Edits to a minibinder against a Sulfurimonas AAA domain-containing protein

Target, an AAA domain-containing protein from unclassified Sulfurimonas: MLPCKPTEKYRFFLSPKKVDKTPLIMQTALELSSQPDTKLIVVSLGGFDEVQNYTLAQFCQENNIKHIYFKNLAKFPHGVKQIKKYDIVLVDTVSRKPCEAELIFDISFYRWMSKQISASFVLVTQEPRSFVEQTCFGDLPITQIIYQD

Starting binder: SDEYDLEDEEDLEDEDEEDEEEADEDEEELERLFEMFKNLSPGDEGFPAIMKIIMKKILRVFLKNLAD

Structure prediction before any mutation:
């Protein structure tokens, strides 16, 4: 199991609006929680709007997986003290709103994050890579793209 | 990169003392800045200035807490 484990501690999950990435996060959390020597936390990270993923939160509770909610990006930097003690941090992000300001800000934030910490960025999308690269997501250091019907 | 990129945004002056223990006040200030920012468009006069302010505050707190 360890040879298949990614080296990146922080794993951010992103998706365009209307693409549901929650099943992938739940599947990933279950797989990692079965590893007895791995301390896992799942983080729900709000964007500009305080939208909590109750499905993910309920799933984590039912499966005894540690979960924490940060209502927006202003909360995340202060929460690092708490989450950095975990071996793996799965971060659920708000799906992209069709707003240039939000997209530009998020791109800048995640690009900066990729330079500062051991982070991977997983994009769940219904569009081919060529289309994704023409959007704001093309500027992100995406580690993996998961295609969804 | 566009001029909205952060490469030249790391101009943090050491003019103020750190009060990282004042998280609630910093969080409220960041929330106000987020509300202002989401009402802006990239062409608006305040867009790059507000974005730079928000990013500087986030970077300072994040790096401090990460190094702890």
């Amino acid at each position: 199991m360890l040879p298949c484990k990614p080296t990146e501690k922080y794993r951010f999950f992103l998706s365009p609006k209307k693409v549901d990435k929650t099943p992938l996060i739940m599947q990933t959390a279950l797989e990692l929680s079965s590893q007895p020597d791995t301390k896992l936390i799942v983080v729900s990270l709000g964007g500009f709007d305080e939208v909590q993923n109750y499905t993910l939160a309920q799933f984590c509770q039912e499966n005894n997986i540690k979960h924490i909610y940060f209502k927006n990006l202003a909360k995340f930097p202060h929460g690092v003290k708490q989450i950095k003690k975990y071996d793996i941090v799965l971060v659920d992000t708000v799906s992209r709103k069709p707003c240039e300001a939000e997209l530009i800000f998020d791109i800048s934030f995640y690009r900066w994050m990729s330079k500062q910490i051991s982070a991977s960025f997983v994009l769940v999308t219904q569009e081919p890579r060529s289309f994704v690269e023409q959007t704001c997501f093309g500027d992100l250091p995406i580690t993996q793209i998961i295609y969804q019907d | 990169s566009d001029e909205y990129d952060l490469e030249d945004e790391e101009d943090l002056e050491d003019e103020d003392e750190e009060d990282e223990e004042e998280a609630d006040e910093d969080e409220e200030e960041l929330e106000r800045l987020f509300e202002m920012f989401k009402n802006l468009s990239p062409g608006d006069e305040g867009f790059p200035a507000i974005m730079k302010i928000i990013m500087k505050k986030i970077l300072r707190v994040f790096l401090k807490n990460l190094a702890d």

Every structure and binding outcome here was predicted by computation, and nothing was measured.

Candidate 1. L6V/E7L/E27Q changed two loop residues with no lasting target contact, along with Glu27 in helix 2, which formed a salt bridge with target Lys75 and lay against His78. Predicted binding was about the same, and the starting design remained the running best. Gln27 only grazed target Ala74, Lys75 and His78, suggesting that the salt bridge was dispensable here.

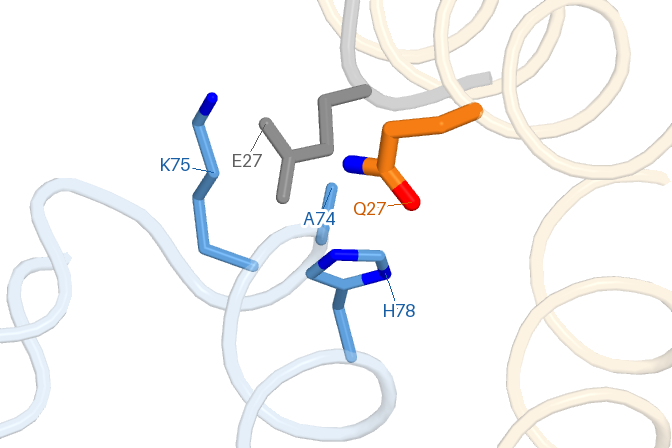
E27Q near target Ala74, Lys75 and His78, with the old side chain gray, the new one orange and target residues blue. In every panel, a dashed line is a polar contact in that particular model; a bond that most other predictions lack is treated as absent in the text.

Candidate 2. M55L replaced a helix 3 methionine that rested against target Phe105, Ser108 and Phe109. The score did not separate it from the running best, and it was not kept. Leu55 reached the same residues, so a similarly sized hydrophobic side chain apparently served equally well.

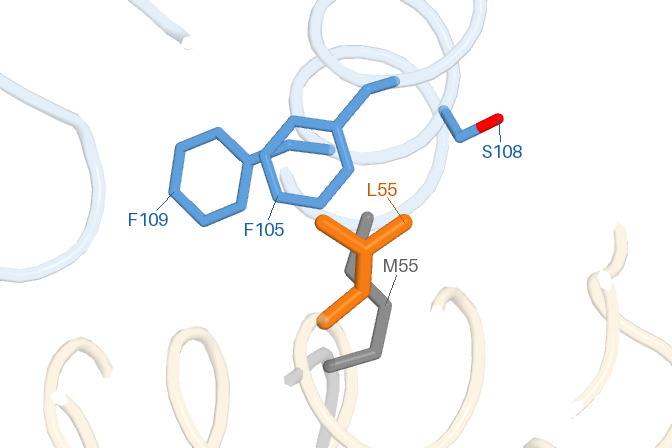
M55L with target Phe105, Ser108 and Phe109.

Candidate 3. F62Y/N65P altered helix 3. Phe62 sat among target Phe76, Pro77, Val80, Met113 and Ile117, while Asn65 touched Val80 and Lys81 and hydrogen-bonded to the Pro77 backbone and, through its own backbone, to Lys84. Predicted binding was weaker, and the candidate was dropped. It could not be placed reliably on the target. A hydroxyl in a nonpolar pocket or a proline in the helix could each have been responsible.

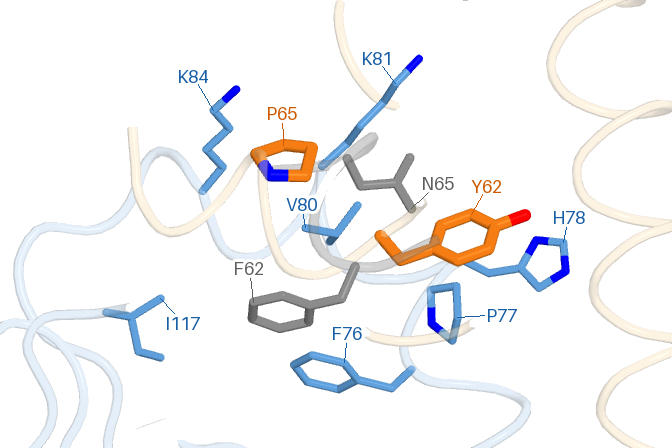
F62Y/N65P with target Phe76, Pro77, His78, Val80, Lys81, Lys84 and Ile117.

Candidate 4. F37I/N65Q changed Phe37 in helix 2, which contacted target Phe48, Ala101 and Phe105, and Asn65, the hydrogen-bond partner of target Pro77. This was a poorer predicted binder and was set aside. Its position on the target was uncertain. Isoleucine offers less surface to aromatic neighbours, and glutamine holds its amide farther out, but the two effects could not be separated.

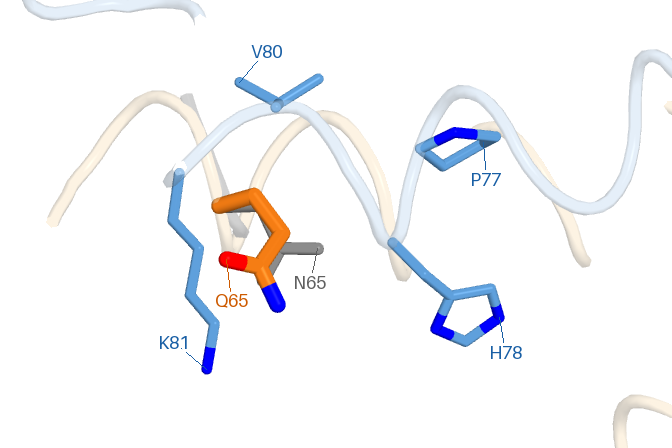
N65Q with target Pro77, His78, Val80 and Lys81.

Candidate 5. L63P replaced a helix 3 leucine lying against target Trp112 and Gln116. By the model, the variant was less likely to bind, so the running best stood. No dependable complex emerged. Proline lacks the backbone NH that a helix needs, and probably distorted this stretch as well as removing the leucine's contacts.

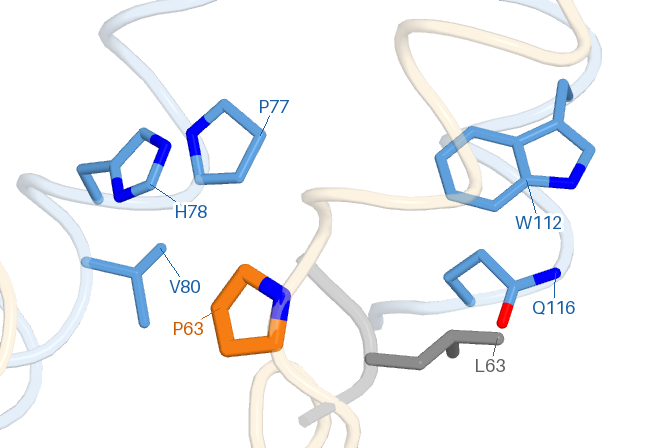
L63P with target Pro77, His78, Val80, Trp112 and Gln116.

Candidate 6. E7D shortened an acidic loop residue that had no consistent target contact. Predicted binding was essentially unchanged, and the edit was not kept. Asp7 also stayed clear of the target. A salt bridge appeared between binder Lys38 and target Glu50, without evident benefit.

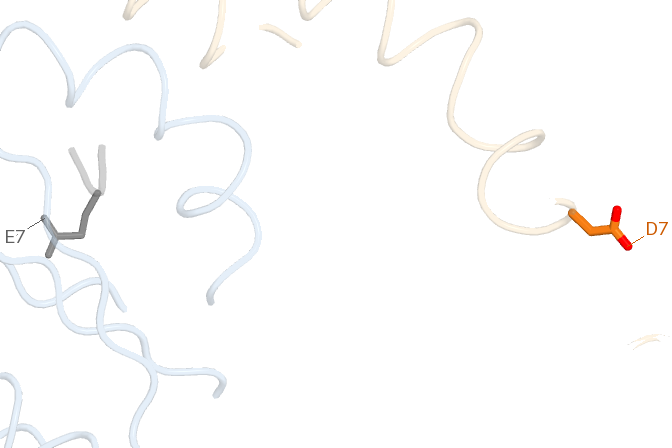
E7D, with the old binder laid onto the new pose and no target residue close enough to draw.

Candidate 7. F62K/L66H changed Phe62, in the pocket between target Pro77 and Met113, and Leu66, which touched target Val80 and Ile117. The candidate was inferior by the score and was discarded. The model found no convincing placement. Both edits put polar groups against a hydrophobic surface, where shedding their water would probably be costly.

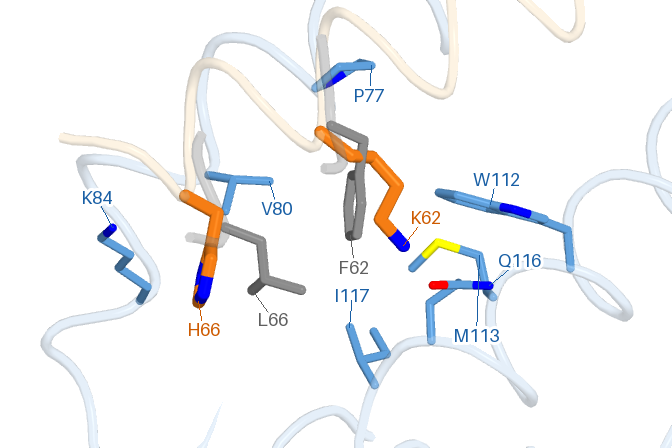
F62K/L66H laid onto the earlier design's pose, with target Pro77, Val80, Lys84, Trp112, Met113, Gln116 and Ile117.

Candidate 8. A23N/N65D changed Ala23 in helix 2, which only brushed target His78, and Asn65, which hydrogen-bonded to the target's Pro77 backbone. Weaker predicted binding left the running best in place. The binding geometry was unresolved. Aspartate cannot donate a hydrogen bond to a backbone carbonyl as asparagine can, a plausible cause, although A23N may have contributed.

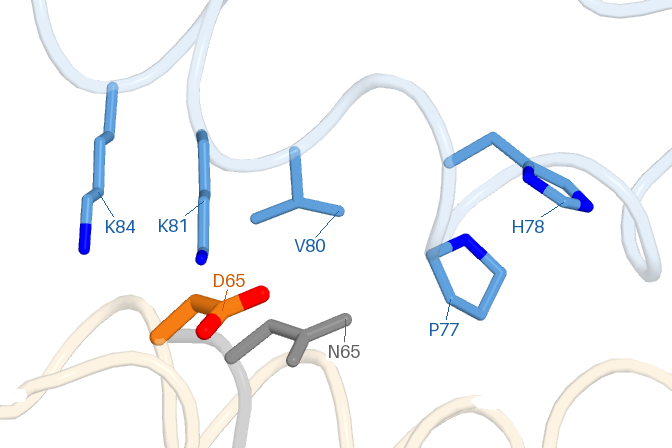
N65D with target Pro77, His78, Val80, Lys81 and Lys84.

Candidate 9. E21Q/E27L/D68W replaced Glu21, which had no stable target contact, Glu27, which paired with target Lys75, and the terminal Asp68, whose backbone hydrogen-bonded to target Lys84. The result was a poorer predicted binder and was not retained. No trustworthy arrangement was found. Removing acids near a lysine-rich surface may have hurt, but candidate 1 had tolerated losing the charge at position 27.

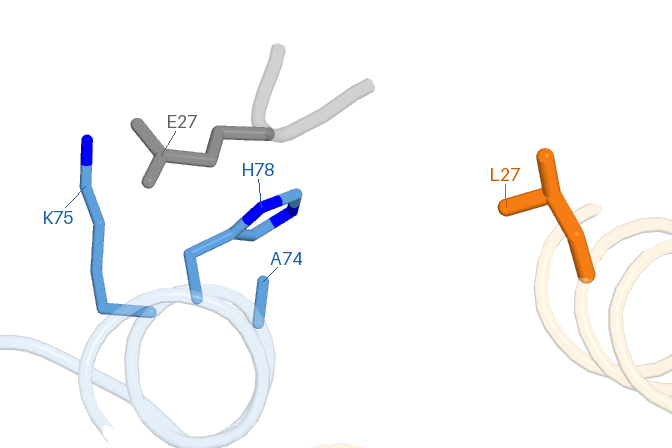
E27L laid onto the earlier design's pose, with target Ala74, Lys75 and His78.

Candidate 10. S1Y/V61F/F62M changed Ser1, which had no regular target contact, Val61, which lay against target Pro77 and His78, and the pocket residue Phe62. The model judged it less likely to bind, and it was dropped. Its placement was unreliable. Extra bulk at position 61 or loss of the ring at 62 may have spoiled the fit.

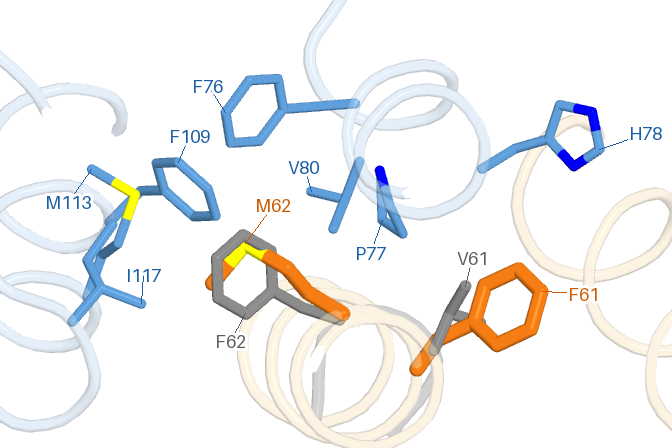
V61F/F62M with target Phe76, Pro77, His78, Val80, Phe109, Met113 and Ile117.

Candidate 11. E3Y/Y4V/F34Y changed two loop residues without persistent target contacts, plus Phe34 in helix 2, which touched target Phe48, Ala74 and Phe105. Predicted binding was stronger, and this became the running best. Tyr34 met target Asn72, Ala74 and Phe105, while binder Leu30 lost contact with Ala74. Tyrosine may suit this partly polar edge by adding a hydroxyl to the ring. Tyr3 and Val4 stayed off the target, but their share of the gain was unknown.

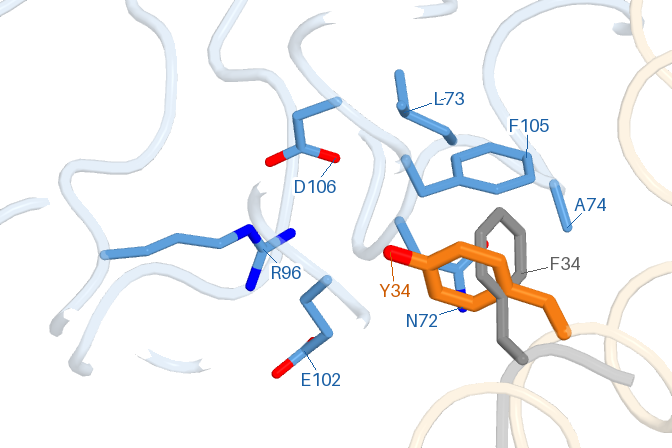
F34Y with target Asn72, Leu73, Ala74, Arg96, Glu102, Phe105 and Asp106.

Candidate 12. L40I altered a loop residue that only skimmed target Ala101. It was level with the running best by the score and was not adopted. Ile40 was just as peripheral, which probably explained the tolerance. Contact shifts elsewhere, including a hydrogen bond from binder Ser1 to target Asp139, brought no net advantage.

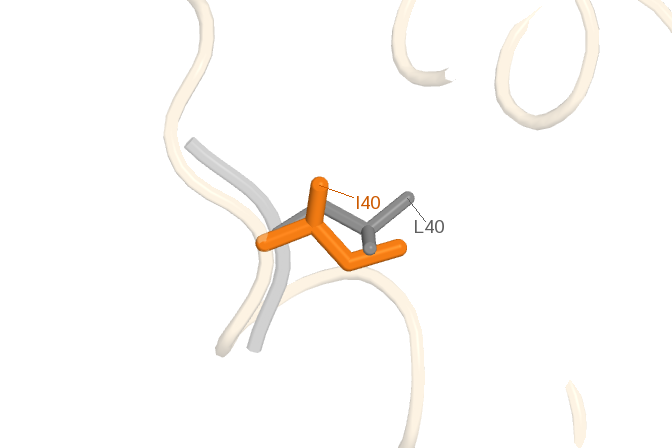
L40I, with no target residue close enough to draw.

Candidate 13. P42E/F47M/M51D changed loop residue Pro42, which touched target Ile104, and two helix 3 residues: Phe47, against target Ala101 and Ile104, and Met51, against Ile104 and Phe105. Predicted binding was far weaker, and the edits were discarded. The model could not settle on a complex. Placing acids against this hydrophobic patch was a likely cause, though no edit was tested alone.

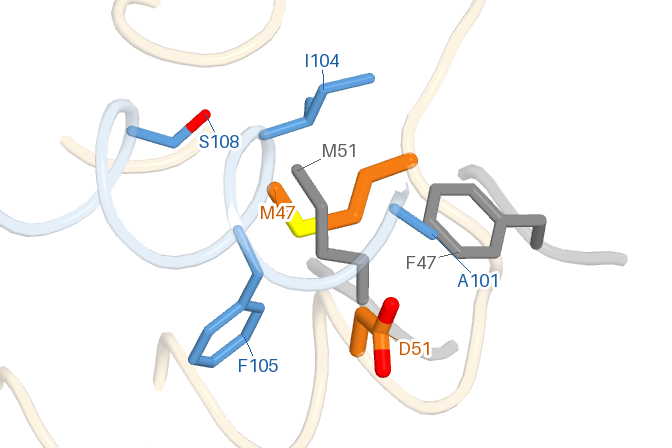
F47M/M51D with target Ala101, Ile104, Phe105 and Ser108.

Candidate 14. D2E lengthened an acidic loop residue that made no sustained target contact. The variant was about as likely to bind, by the model, and the running best stood. Glu2 kept the charge and likewise stayed off the interface, so little had changed.

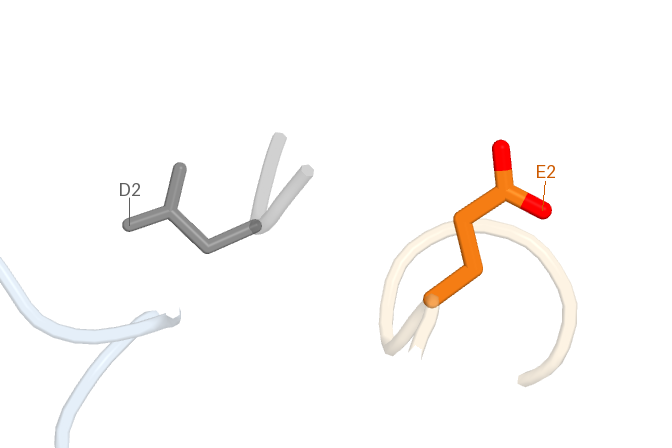
D2E, with the old binder laid onto the new pose and no target residue close enough to draw.

Candidate 15. L59M replaced a helix 3 leucine that contacted target Phe109 and Trp112. This was a far better predicted binder and became the running best. Met59 touched only Trp112, while binder Glu31 gained contact with target Lys75 and binder Tyr34 hydrogen-bonded to target Glu102. Flexible methionine may have fitted the indole ring better and let the binder settle, although the contacts did not fully explain so large a gain.

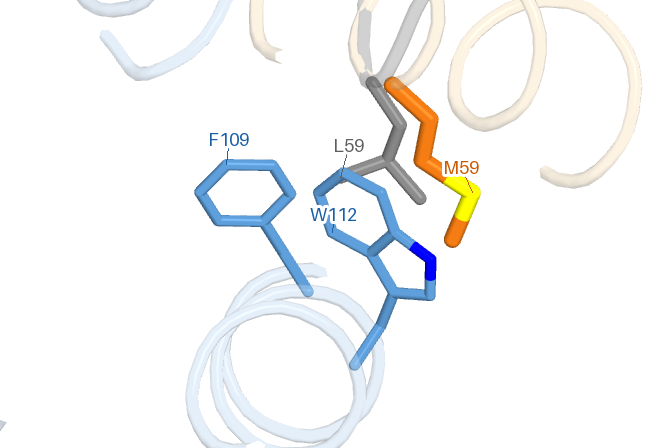
L59M with target Phe109 and Trp112.

Candidate 16. F47V/M51K/L63G changed three helix 3 residues: Phe47 touched target Ala101 and Ile104, Met51 touched Ile104 and Phe105, and Leu63 touched Trp112. The candidate was far inferior by the score and was not kept. Val47 lost steady target contact, and Gly63 scarcely reached Trp112. Lys51 kept its neighbours and hydrogen-bonded to target Ser108, but the contacts of binder Glu31 with target Lys71 and Lys75 disappeared, as did the bond from binder Tyr34 to target Glu102. Lost hydrophobic surface, a charge beside nonpolar residues and a helix-loosening glycine could all have contributed.

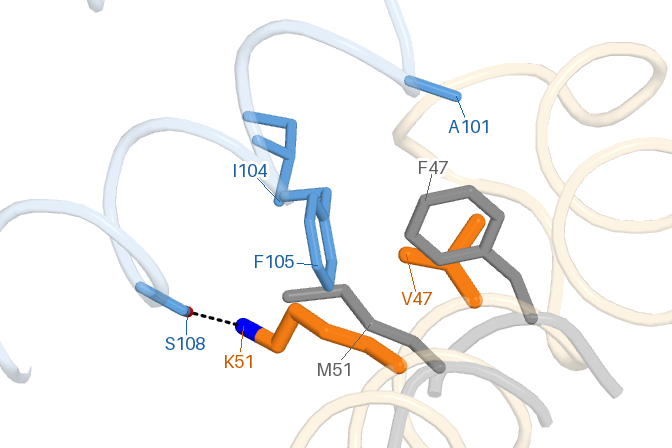
F47V/M51K with target Ala101, Ile104, Phe105 and Ser108.

Candidate 17. E27T/M55V changed Glu27, which contacted target Lys75 and His78, and Met55, which lay against target Phe105, Ser108 and Phe109. The model rated it much less likely to bind, and it was dropped. Thr27 hydrogen-bonded to His78 but lost the salt bridge, and Val55 no longer reached Ser108. Binder Glu31, Phe37 and Leu66 also lost contacts. Since glutamine and leucine had been tolerated at these positions, the trouble may have lain in shorter, beta-branched side chains, which suit helices poorly.

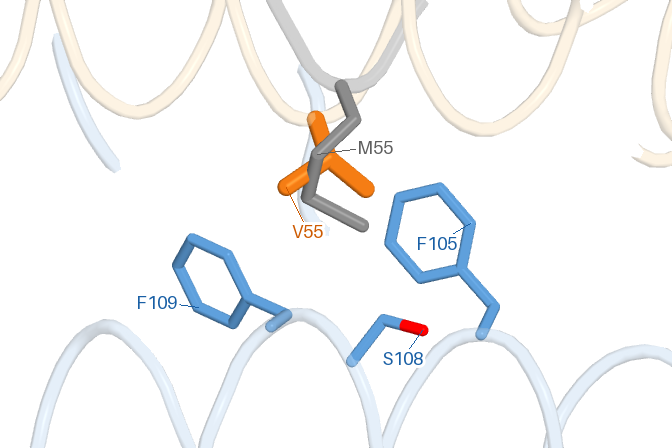
M55V with target Phe105, Ser108 and Phe109.

Candidate 18. F62I replaced the ring that now sat among target Pro77, Val80, Trp112, Met113 and Ile117. Predicted binding was weaker, so Phe62 stayed. Ile62 still occupied the pocket, gaining target Phe76 and Phe109 but losing Ile117, while binder Ile58 lost target Ala74. This isolated edit suggested that the pocket needed phenylalanine's size and flat shape as well as its hydrophobicity.

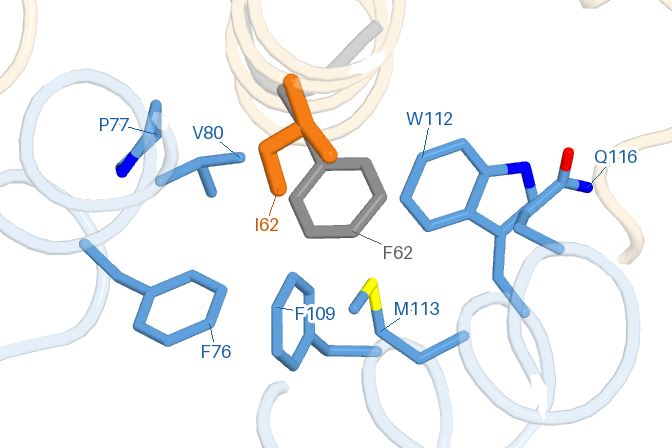
F62I with target Phe76, Pro77, Val80, Phe109, Trp112, Met113 and Gln116.

Candidate 19. E15L/E31D changed Glu15 in helix 1, which had no lasting target contact, and Glu31 in helix 2, which formed a salt bridge with target Lys71 and touched Lys75. It was superior by the score and became the running best. Asp31 formed its salt bridge with Lys75 instead, and Leu15 stayed off the target. The shorter acid may have suited Lys75, or leucine may have steadied helix 1. The gain came despite binder Tyr34 losing its bond to target Glu102 and binder Glu35 approaching the like-charged target Glu50.

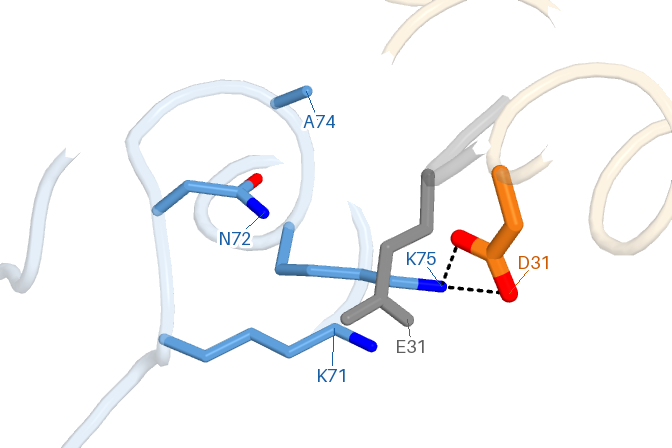
E31D with target Lys71, Asn72, Ala74 and Lys75.

Candidate 19 was the best design overall and a far better predicted binder than the start, with a confidently modelled interface. It carried E3Y/Y4V/E15L/E31D/F34Y/L59M.

Final binder: SDYVDLEDEEDLEDLDEEDEEEADEDEEELDRLYEMFKNLSPGDEGFPAIMKIIMKKIMRVFLKNLAD

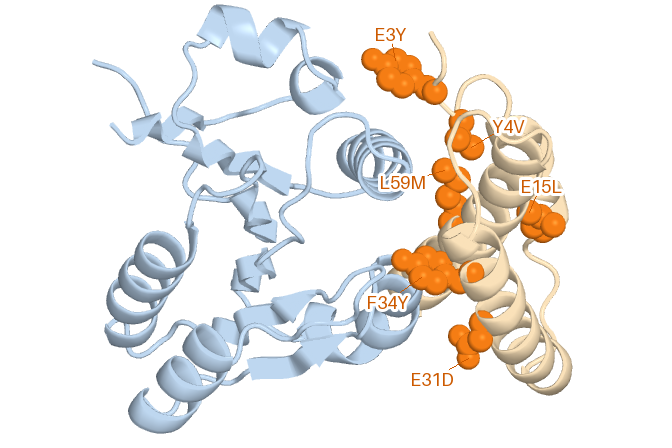
The whole final complex, with the target pale blue, the binder pale orange and side chains that differ from the start as orange spheres.

For this target, the predictions favored a hydrophobic face built from binder helices 2 and 3. On helix 3, that meant phenylalanine at 62 in the pocket around target Pro77, Val80 and Met113, flanked by Val61 and Leu66, with methionine at 59 and leucine at 63 against target Trp112. Binder Phe37, Pro42, Phe47, Met51, Ile54 and Ile58, with methionine or leucine at 55, covered the patch around target Phe48, Ala101, Ile104, Phe105 and Phe109.

At the edges, the predictions favored polar partners: tyrosine at 34 near target Asn72, aspartate at 31 facing target Lys75, and asparagine at 65 bonding to the target's Pro77 backbone. These preferences were less certain, because each rested on combined edits. Binder Lys38 and Asp68 also paired with target Glu50 and Lys81 in the final model, while conservative edits at binder positions 2, 7 and 40 made little difference.

The changes to avoid, by these predictions, were proline in helix 3, replacement of Phe62, and sets of edits that put charges or smaller side chains on the hydrophobic face.